# Computational notebook: a minibinder against a mixed-charge groove on a MarR-type protein

This site poses a mixed chemical problem. Basic side chains stand close to acidic ones, greasy patches lie between them, and loops expose backbone that can hydrogen-bond. A binder has to cover the nonpolar surface while giving each charge a suitable partner.

The target is the HTH marR-type domain-containing protein from Amylibacter; MarR-family proteins are typically DNA-binding transcription regulators. Every structure and every effect on binding described here was computed, not measured.

Target sequence: MDSVPDTNRTQLATAVLLEQVLRKTYVRLGPQELQPAQWSALRYFKRTYPEGGTVSELSKFLGVTAGPASRAAHALEQRGLLEARVNPEDKRSTLFCLTPQGKAKLVQDPMLALAQNIAELDPSDQDALAQTLLKLTSLLKIDTS

Starting binder, 63 residues: MKYSDKEKQEIALKLKIRLFELEIKLGSGKSSKSPEELKKQIKEVEKIARKKYGVKIPSIYNQ

Folding the sequences together gives this model.
């Protein structure tokens, strides 16, 4: 008898497939394509437009520490996709705001193609996927280091 | 009330999940609640997150 449980192998295969879907979604064709973390930050700043947001707010939304959040925001600013503004409520923090170039870049977001693929699934599979992801996300632990 | 960095991140995650749940219900049309009620609940989540916990998580429907 096989000593490895079949359910453990099934769950591992499922997790690998999830990784492969995301890796395939972010396949880069040009030398200047954004990294996945930079795309995630750009999507956040679309949500905060026009008010903008801070690195601290970004890190809380992404579930990452301030270092990676800061690097993503500054990389987007260097590309002209975000602009920095003085934060009138806290001069020690910077507000990052989406620029017109950042809005234009979001039209090319690879997550839009994945969303189109999801829309092609049967409606029941779309709903099951959404509900399962909500549950799975609730099980994940927060990394605050 | 004061929250640790870990507690703030856990609260932010829970609020984000609730927000995504409401956004999915609004976009799918599968909720028994009207679109107007769902939008009100989204606004309330956004307000609580910002005012009480210092978490800014605006909805995609806030554009």
């Amino acid at each position: 008898m096989d000593s490895v449980p079949d359910t453990n192998r099934t769950q591992l295969a499922t997790a690998v497939l999830l990784e492969q879907v995301l890796r395939k979604t972010y396949v880069r064709l040009g030398p200047q394509e954004l990294q996945p973390a930079q795309w995630s930050a750009l999507r956040y700043f679309k949500r905060t437009y026009p008010e903008g947001g801070t690195v601290s707010e970004l890190s809380k939304f992404l579930g990452v520490t301030a270092g990676p959040a800061s690097r993503a925001a500054h990389a987007l600013e260097q590309r002209g996709l975000l602009e920095a503004r003085v934060n009138p409520e806290d001069k020690r923090s910077t507000l990052f705001c989406l620029t017109p170039q950042g809005k234009a870049k979001l039209v090319q977001d690879p997550m839009l193609a994945l969303a189109q693929n999801i829309a092609e699934l049967d409606p029941s599979d779309q709903d099951a996927l959404a509900q399962t992801l909500l549950k799975l996300t609730s099980l994940l632990k927060i990394d605050t280091s | 009330m004061k929250y640790s960095d870990k507690e703030k991140q856990e609260i932010a995650l829970k609020l984000k999940i609730r927000l995504f749940e409401l956004e999915i219900k609004l976009g799918s049309g599968k909720s028994s609640k009207s679109p107007e009620e769902l939008k009100k609940q989204i606004k309330e989540v956004e307000k609580i997150a910002r005012k009480k916990y210092g978490v800014k998580i605006p909805s995609i429907y806030n554009q």

On the target, R47 and K60 supply positive charge, E51 and E57 negative charge. F61, A130, L134 and I142 offer nonpolar surface, with T137 among them. The starting binder lays helix 1 along much of this surface and sets its C-terminal loop near Y44, R47 and E57. It is the first parent.

## Helix 1 facing R47 and F61

The first mutant carries E23F. In the parent, binder E23 sits on helix 1 and forms a salt bridge with target R47. The edit is predicted to be strongly harmful, so the parent stays. The model gives no dependable placement for F23; a likely reason is that phenylalanine has no negative charge to offer R47.

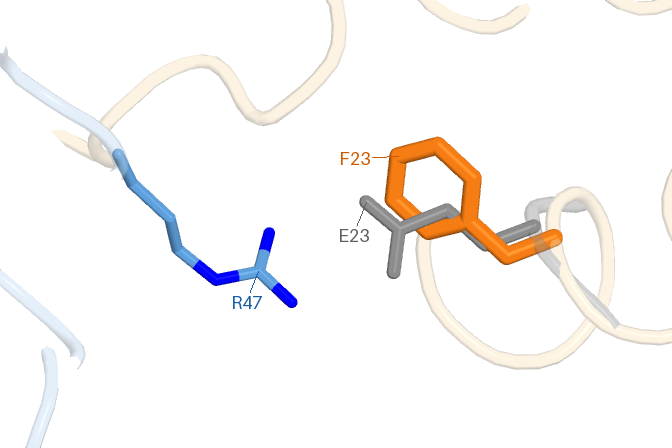
Close-up of E23F laid onto the earlier design's pose, with the old side chain gray, the new one orange and target R47 blue. Dashes in these pictures mark polar contacts in a single prediction; the text goes by what most predictions agree on, which may be fewer bonds.

The next mutant combines A12V/K16D, both on helix 1. A12 makes only slight contact with target K60, while K16 lies against F61 and its side chain hydrogen-bonds to the F61 backbone. Together the edits are predicted to be harmless, with no real change, and the parent is kept. V12 now rests on F61, and D16 pairs with R47 while still touching F61. Perhaps the new charge pairing offsets the lost hydrogen bond.

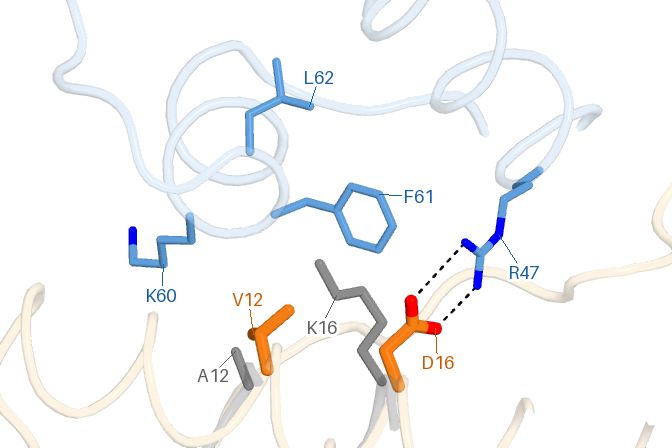
Close-up of K16D and A12V, with target residues R47, K60, F61 and L62.

E23P returns to the residue that pairs with R47 in the parent. This mutant is computed to be highly unfavorable, and the parent remains in place. P23 has no reliable modelled position. Like phenylalanine, proline is uncharged and cannot replace the salt bridge, which may explain both results; proline also tends to disrupt helices.

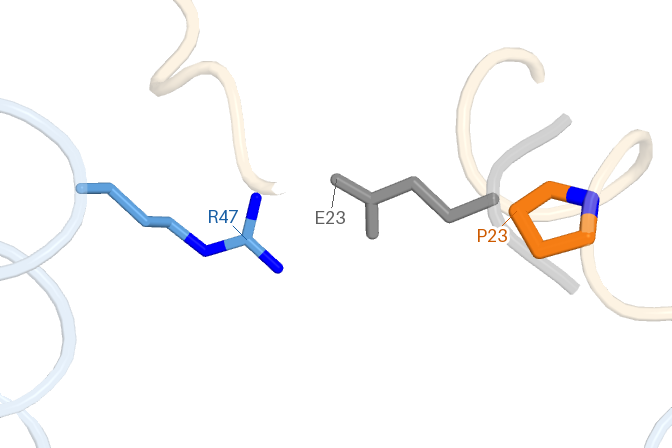
Close-up of E23P laid onto the earlier design's pose, with target R47.

## The C-terminal tail and the K60 side of helix 1

S59D/Q63D places two acids in the binder's C-terminal loop. Before the edits, binder S59 only grazes target R47, and the Q63 side chain hydrogen-bonds to the R47 backbone. The pair is predicted to be severely harmful and is not kept. Neither aspartate is placed with confidence. Acids near an arginine might be expected to help, so the contacts do not explain this result, nor can they divide the blame.

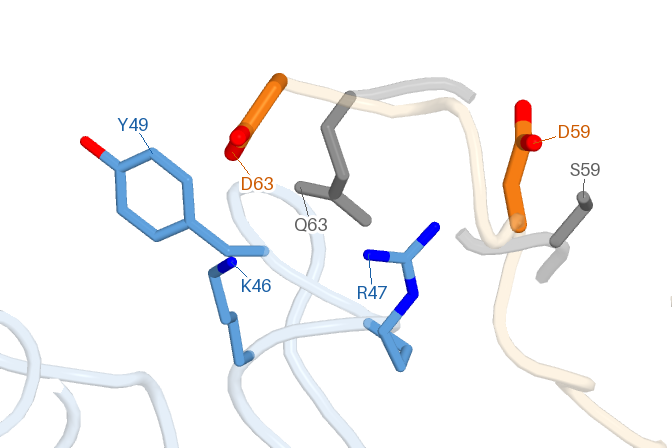
Close-up of Q63D and S59D, with target residues K46, R47 and Y49.

A12D changes the helix 1 alanine that lightly touches target K60. It is computed to be unfavorable, and the parent stands. D12 has no trustworthy pose. Its charge is opposite to that of K60, so simple charge matching does not account for the loss.

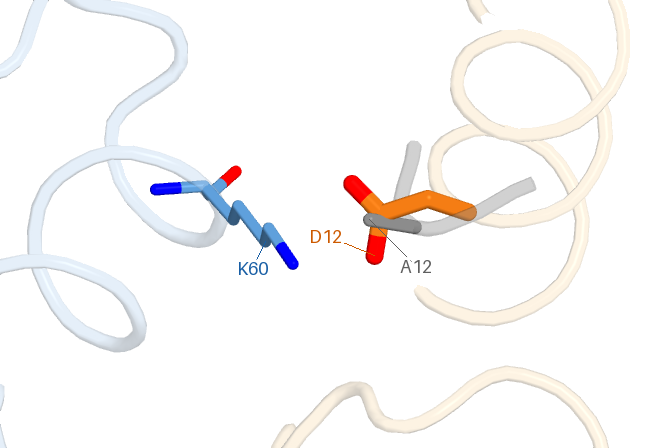
Close-up of A12D, with target K60.

Q63N shortens the tail side chain that hydrogen-bonds to the R47 backbone. The mutant is predicted to be harmless, about level with the parent, which is retained. N63 keeps no lasting contact with the target. The likely inference is that this one hydrogen bond is dispensable.

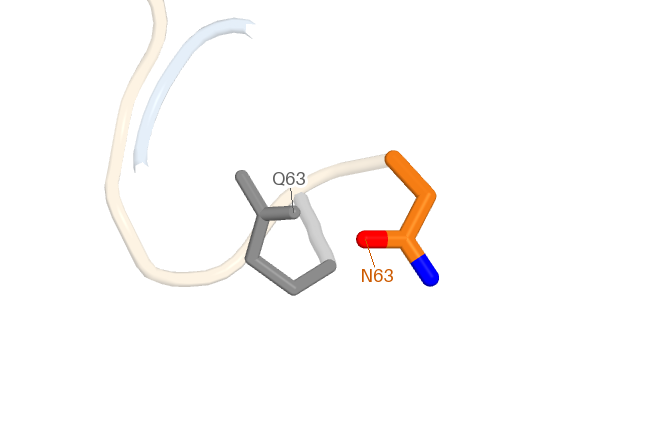
Close-up of Q63N, with the old binder laid onto the new pose and no target residue close enough to be drawn.

D5H/A12Q edits two helix 1 positions. D5 has no lasting target contact in the parent, and A12 has its slight touch on K60. The pair is computed to be neutral, so neither edit is adopted. H5 still finds no steady partner. Q12 lies against K60, but Q9 gives up its own contact there, a trade that may leave little net gain.

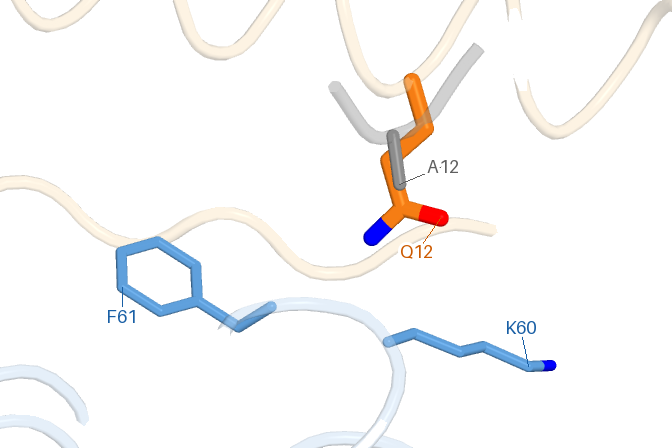
Close-up of A12Q, with target residues K60 and F61.

## The I142 patch and the loop beside E57

L13F enlarges a helix 1 side chain that rests on target I142. This mutant is predicted to be helpful, by a plain margin, and becomes the parent. F13 now sits against T137 and L140. Its larger aromatic surface probably covers more of this patch, although several neighboring contacts shift as well.

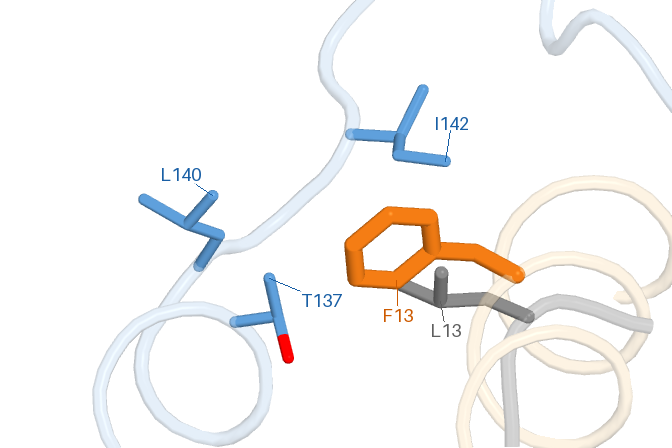
Close-up of L13F, with target residues T137, L140 and I142.

K56R edits the binder's C-terminal loop. In the new parent, K56 lies against target E57, its side chain hydrogen-bonds to the G52 backbone, and its own backbone hydrogen-bonds to Y44. The edit is computed to be favorable, again plainly, and is carried forward. R56 keeps the G52 bond, touches T48 and forms a salt bridge with E57. Arginine keeps the positive charge and can spread it across several polar contacts, which may be the advantage.

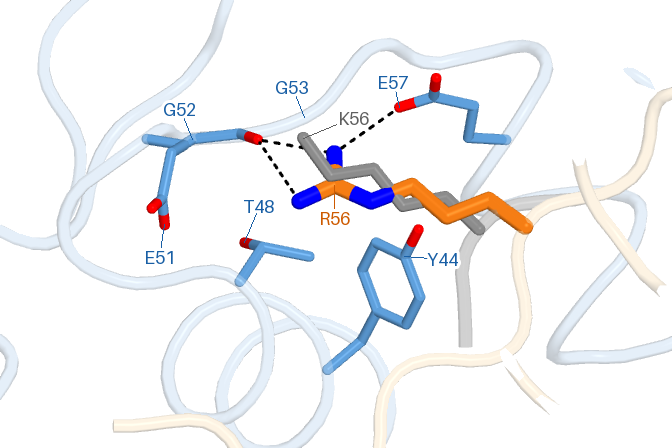
Close-up of K56R, with target residues Y44, T48, E51, G52, G53 and E57.

E10W puts a large aromatic in place of a helix 1 glutamate that touches target I142. It is predicted to be harmful, and the parent does not change. W10 still meets I142, but K8 loses K60, and P58 loses Y44 and F61. The bulk of tryptophan may disturb how the rest of the binder settles.

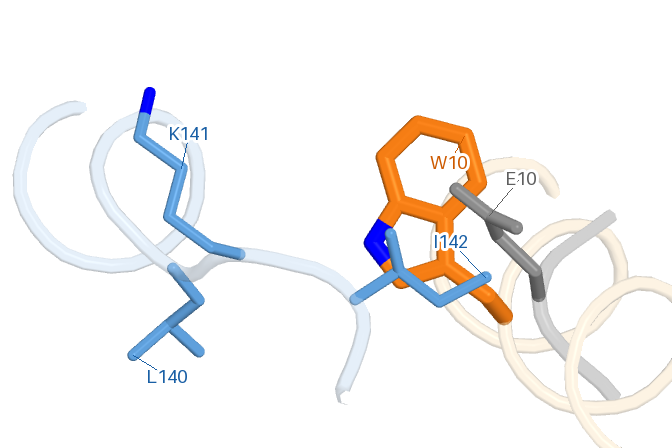
Close-up of E10W, with target residues L140, K141 and I142.

## The opening turns of helix 1

K6Q/Q9M works near the start of helix 1. K6 has no steady target contact; Q9 touches target K60 and T144, and its side chain hydrogen-bonds to the V64 backbone. Together the edits are computed to be favorable, a clear gain, and both enter the parent. Q6 reaches T144, M9 stays on K60, and D5 also comes to rest there. Methionine may suit the nonpolar part of the lysine chain, but the two edits cannot be separated.

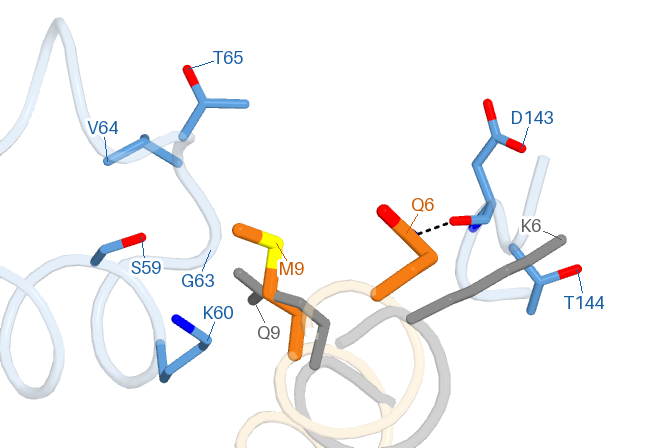
Close-up of Q9M and K6Q, with target residues S59, K60, G63, V64, T65, D143 and T144.

E10A/A12V/L19V/I57V trims or reshapes four side chains. E10 touches target I142, A12 rests on K60, L19 grazes R47, and the loop residue I57 lies on F61. The group is predicted to be helpful, clearly so, and all four edits are carried forward. A10 keeps I142, V12 covers K60 and F61, V19 still grazes R47, and V57 only brushes F61. More nonpolar surface at position 12 may contribute, though no single edit can claim the gain.

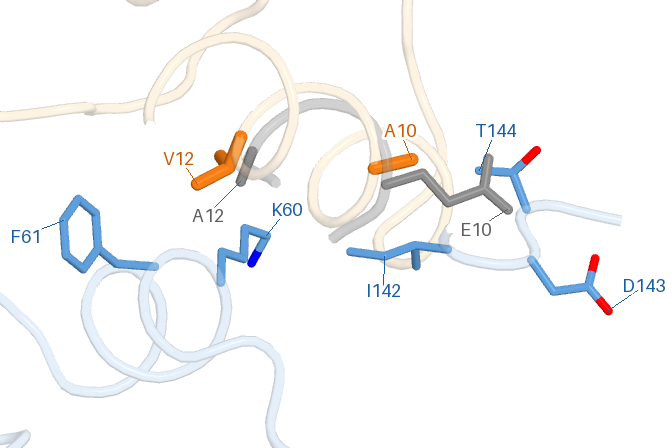
Close-up of E10A and A12V, with target residues K60, F61, I142, D143 and T144.

## The T137 contact, the F61 backbone and the outer loops

I17S changes a helix 1 residue that lies on target T137. The mutant is predicted to be harmless, with no meaningful difference, and the parent keeps I17. S17 only brushes L134 and T137, and F20 loses its contact with F61. This part of the interface apparently tolerates a smaller, more polar side chain.

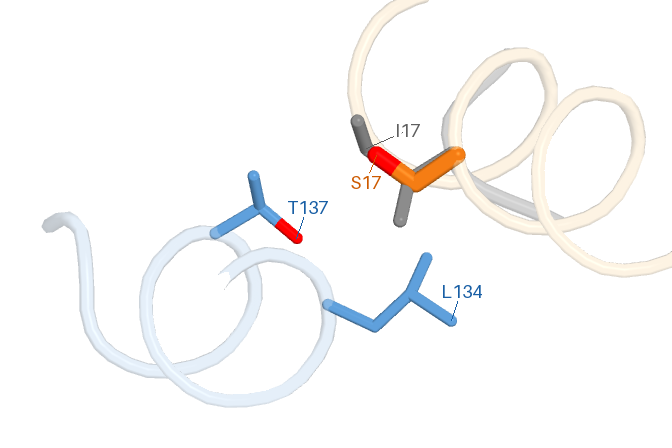
Close-up of I17S, with target residues L134 and T137.

K16L revisits the lysine that lies on target F61 and hydrogen-bonds through its side chain to the F61 backbone. It is computed to be very unfavorable and goes no further. L16 has no dependable pose. Leucine offers neither charge nor a hydrogen bond; the earlier K16D, harmless alongside A12V, at least kept a charged group. A polar side chain may therefore matter here.

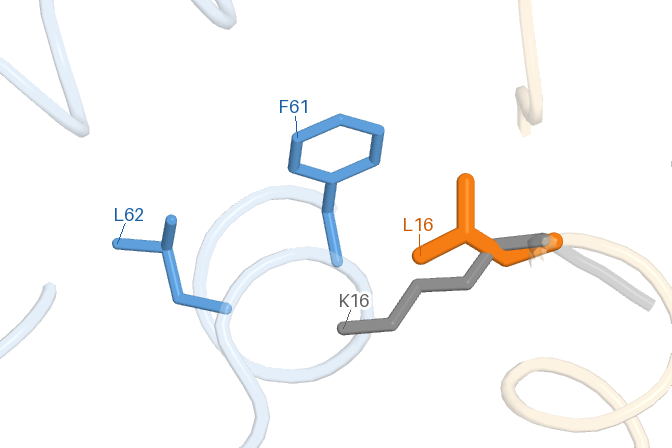
Close-up of K16L, with target residues F61 and L62.

I24F/P58Y joins a helix 1 edit to a loop edit. I24 lies on target A130. P58 touches Y44, R47, T48 and F61, and its backbone hydrogen-bonds to R47. The pair is predicted to be deeply harmful, so both original residues stay. Neither new side chain is confidently placed. Added size may be hard to fit at one site or both, but the pair does not show which.

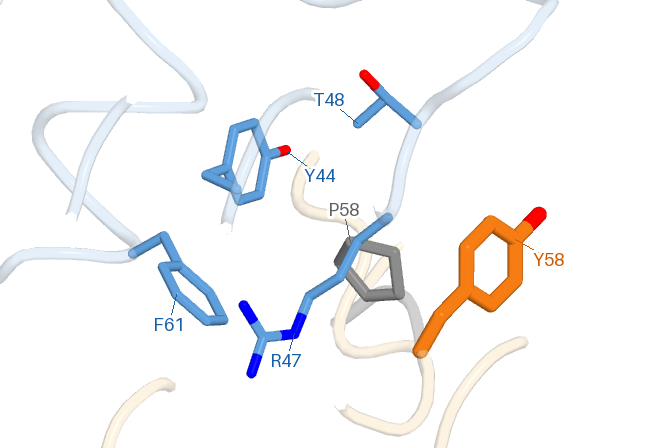
Close-up of P58Y, with target residues Y44, R47, T48 and F61.

Q6E/E7N/A10N/S59E changes three helix 1 residues and one in the loop. Q6 grazes target D143, T144 and S145; E7 grazes T144; A10 lies on I142; binder S59 grazes R47. As a group they are computed to be strongly unfavorable, and the parent is unchanged. None of the four has a reliable new position. E6 would bring negative charge near D143, and N10 would put a polar group on I142; either could hurt, but the combination hides the cause.

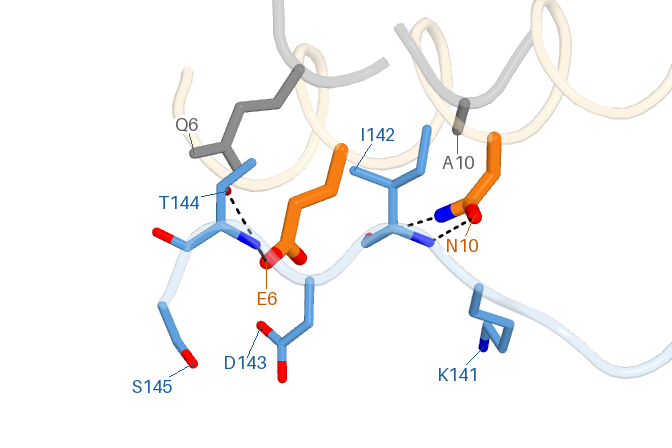
Close-up of Q6E and A10N, with target residues K141, I142, D143, T144 and S145.

## The assembled interface

The best design is the parent that carries K6Q, Q9M, E10A, A12V, L13F, L19V, K56R and I57V. It is predicted to be far better than the starting binder, and its modelled interface is confident.

Final binder: MKYSDQEKMAIVFKLKIRVFELEIKLGSGKSSKSPEELKKQIKEVEKIARKKYGVRVPSIYNQ

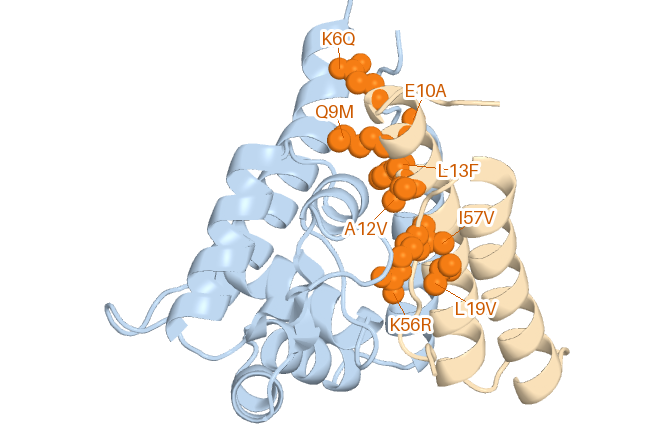
The whole final complex, with the target pale blue, the binder pale orange and the side chains that differ from the start shown as orange spheres.

## What this target wants from a binder

The predictions favor charge pairing at two places. Binder position 23 should keep an acid for target R47, since neither F nor P is tolerated. Position 56 should be basic, with arginine preferred to lysine beside E57 and the G52 backbone.

Along helix 1, phenylalanine at 13 is favored over leucine on the nonpolar patch near I142. Position 12 accepts valine or glutamine in combinations, but not aspartate alone. Position 16 suits lysine; aspartate passes in one pair, while leucine fails. At position 10, tryptophan is disfavored, whereas alanine belongs to a helpful group. M9 likewise comes from a helpful pair, so its own share is uncertain. Position 17 is forgiving.

In the C-terminal loop, P58 makes many contacts and is best kept, though its only replacement was tested together with I24F. Asparagine at 63 is harmless. Acids at 59 appear only in failing combinations, one of which also has an acid at 63, so adding negative charge to this tail is a risk even with R47 nearby.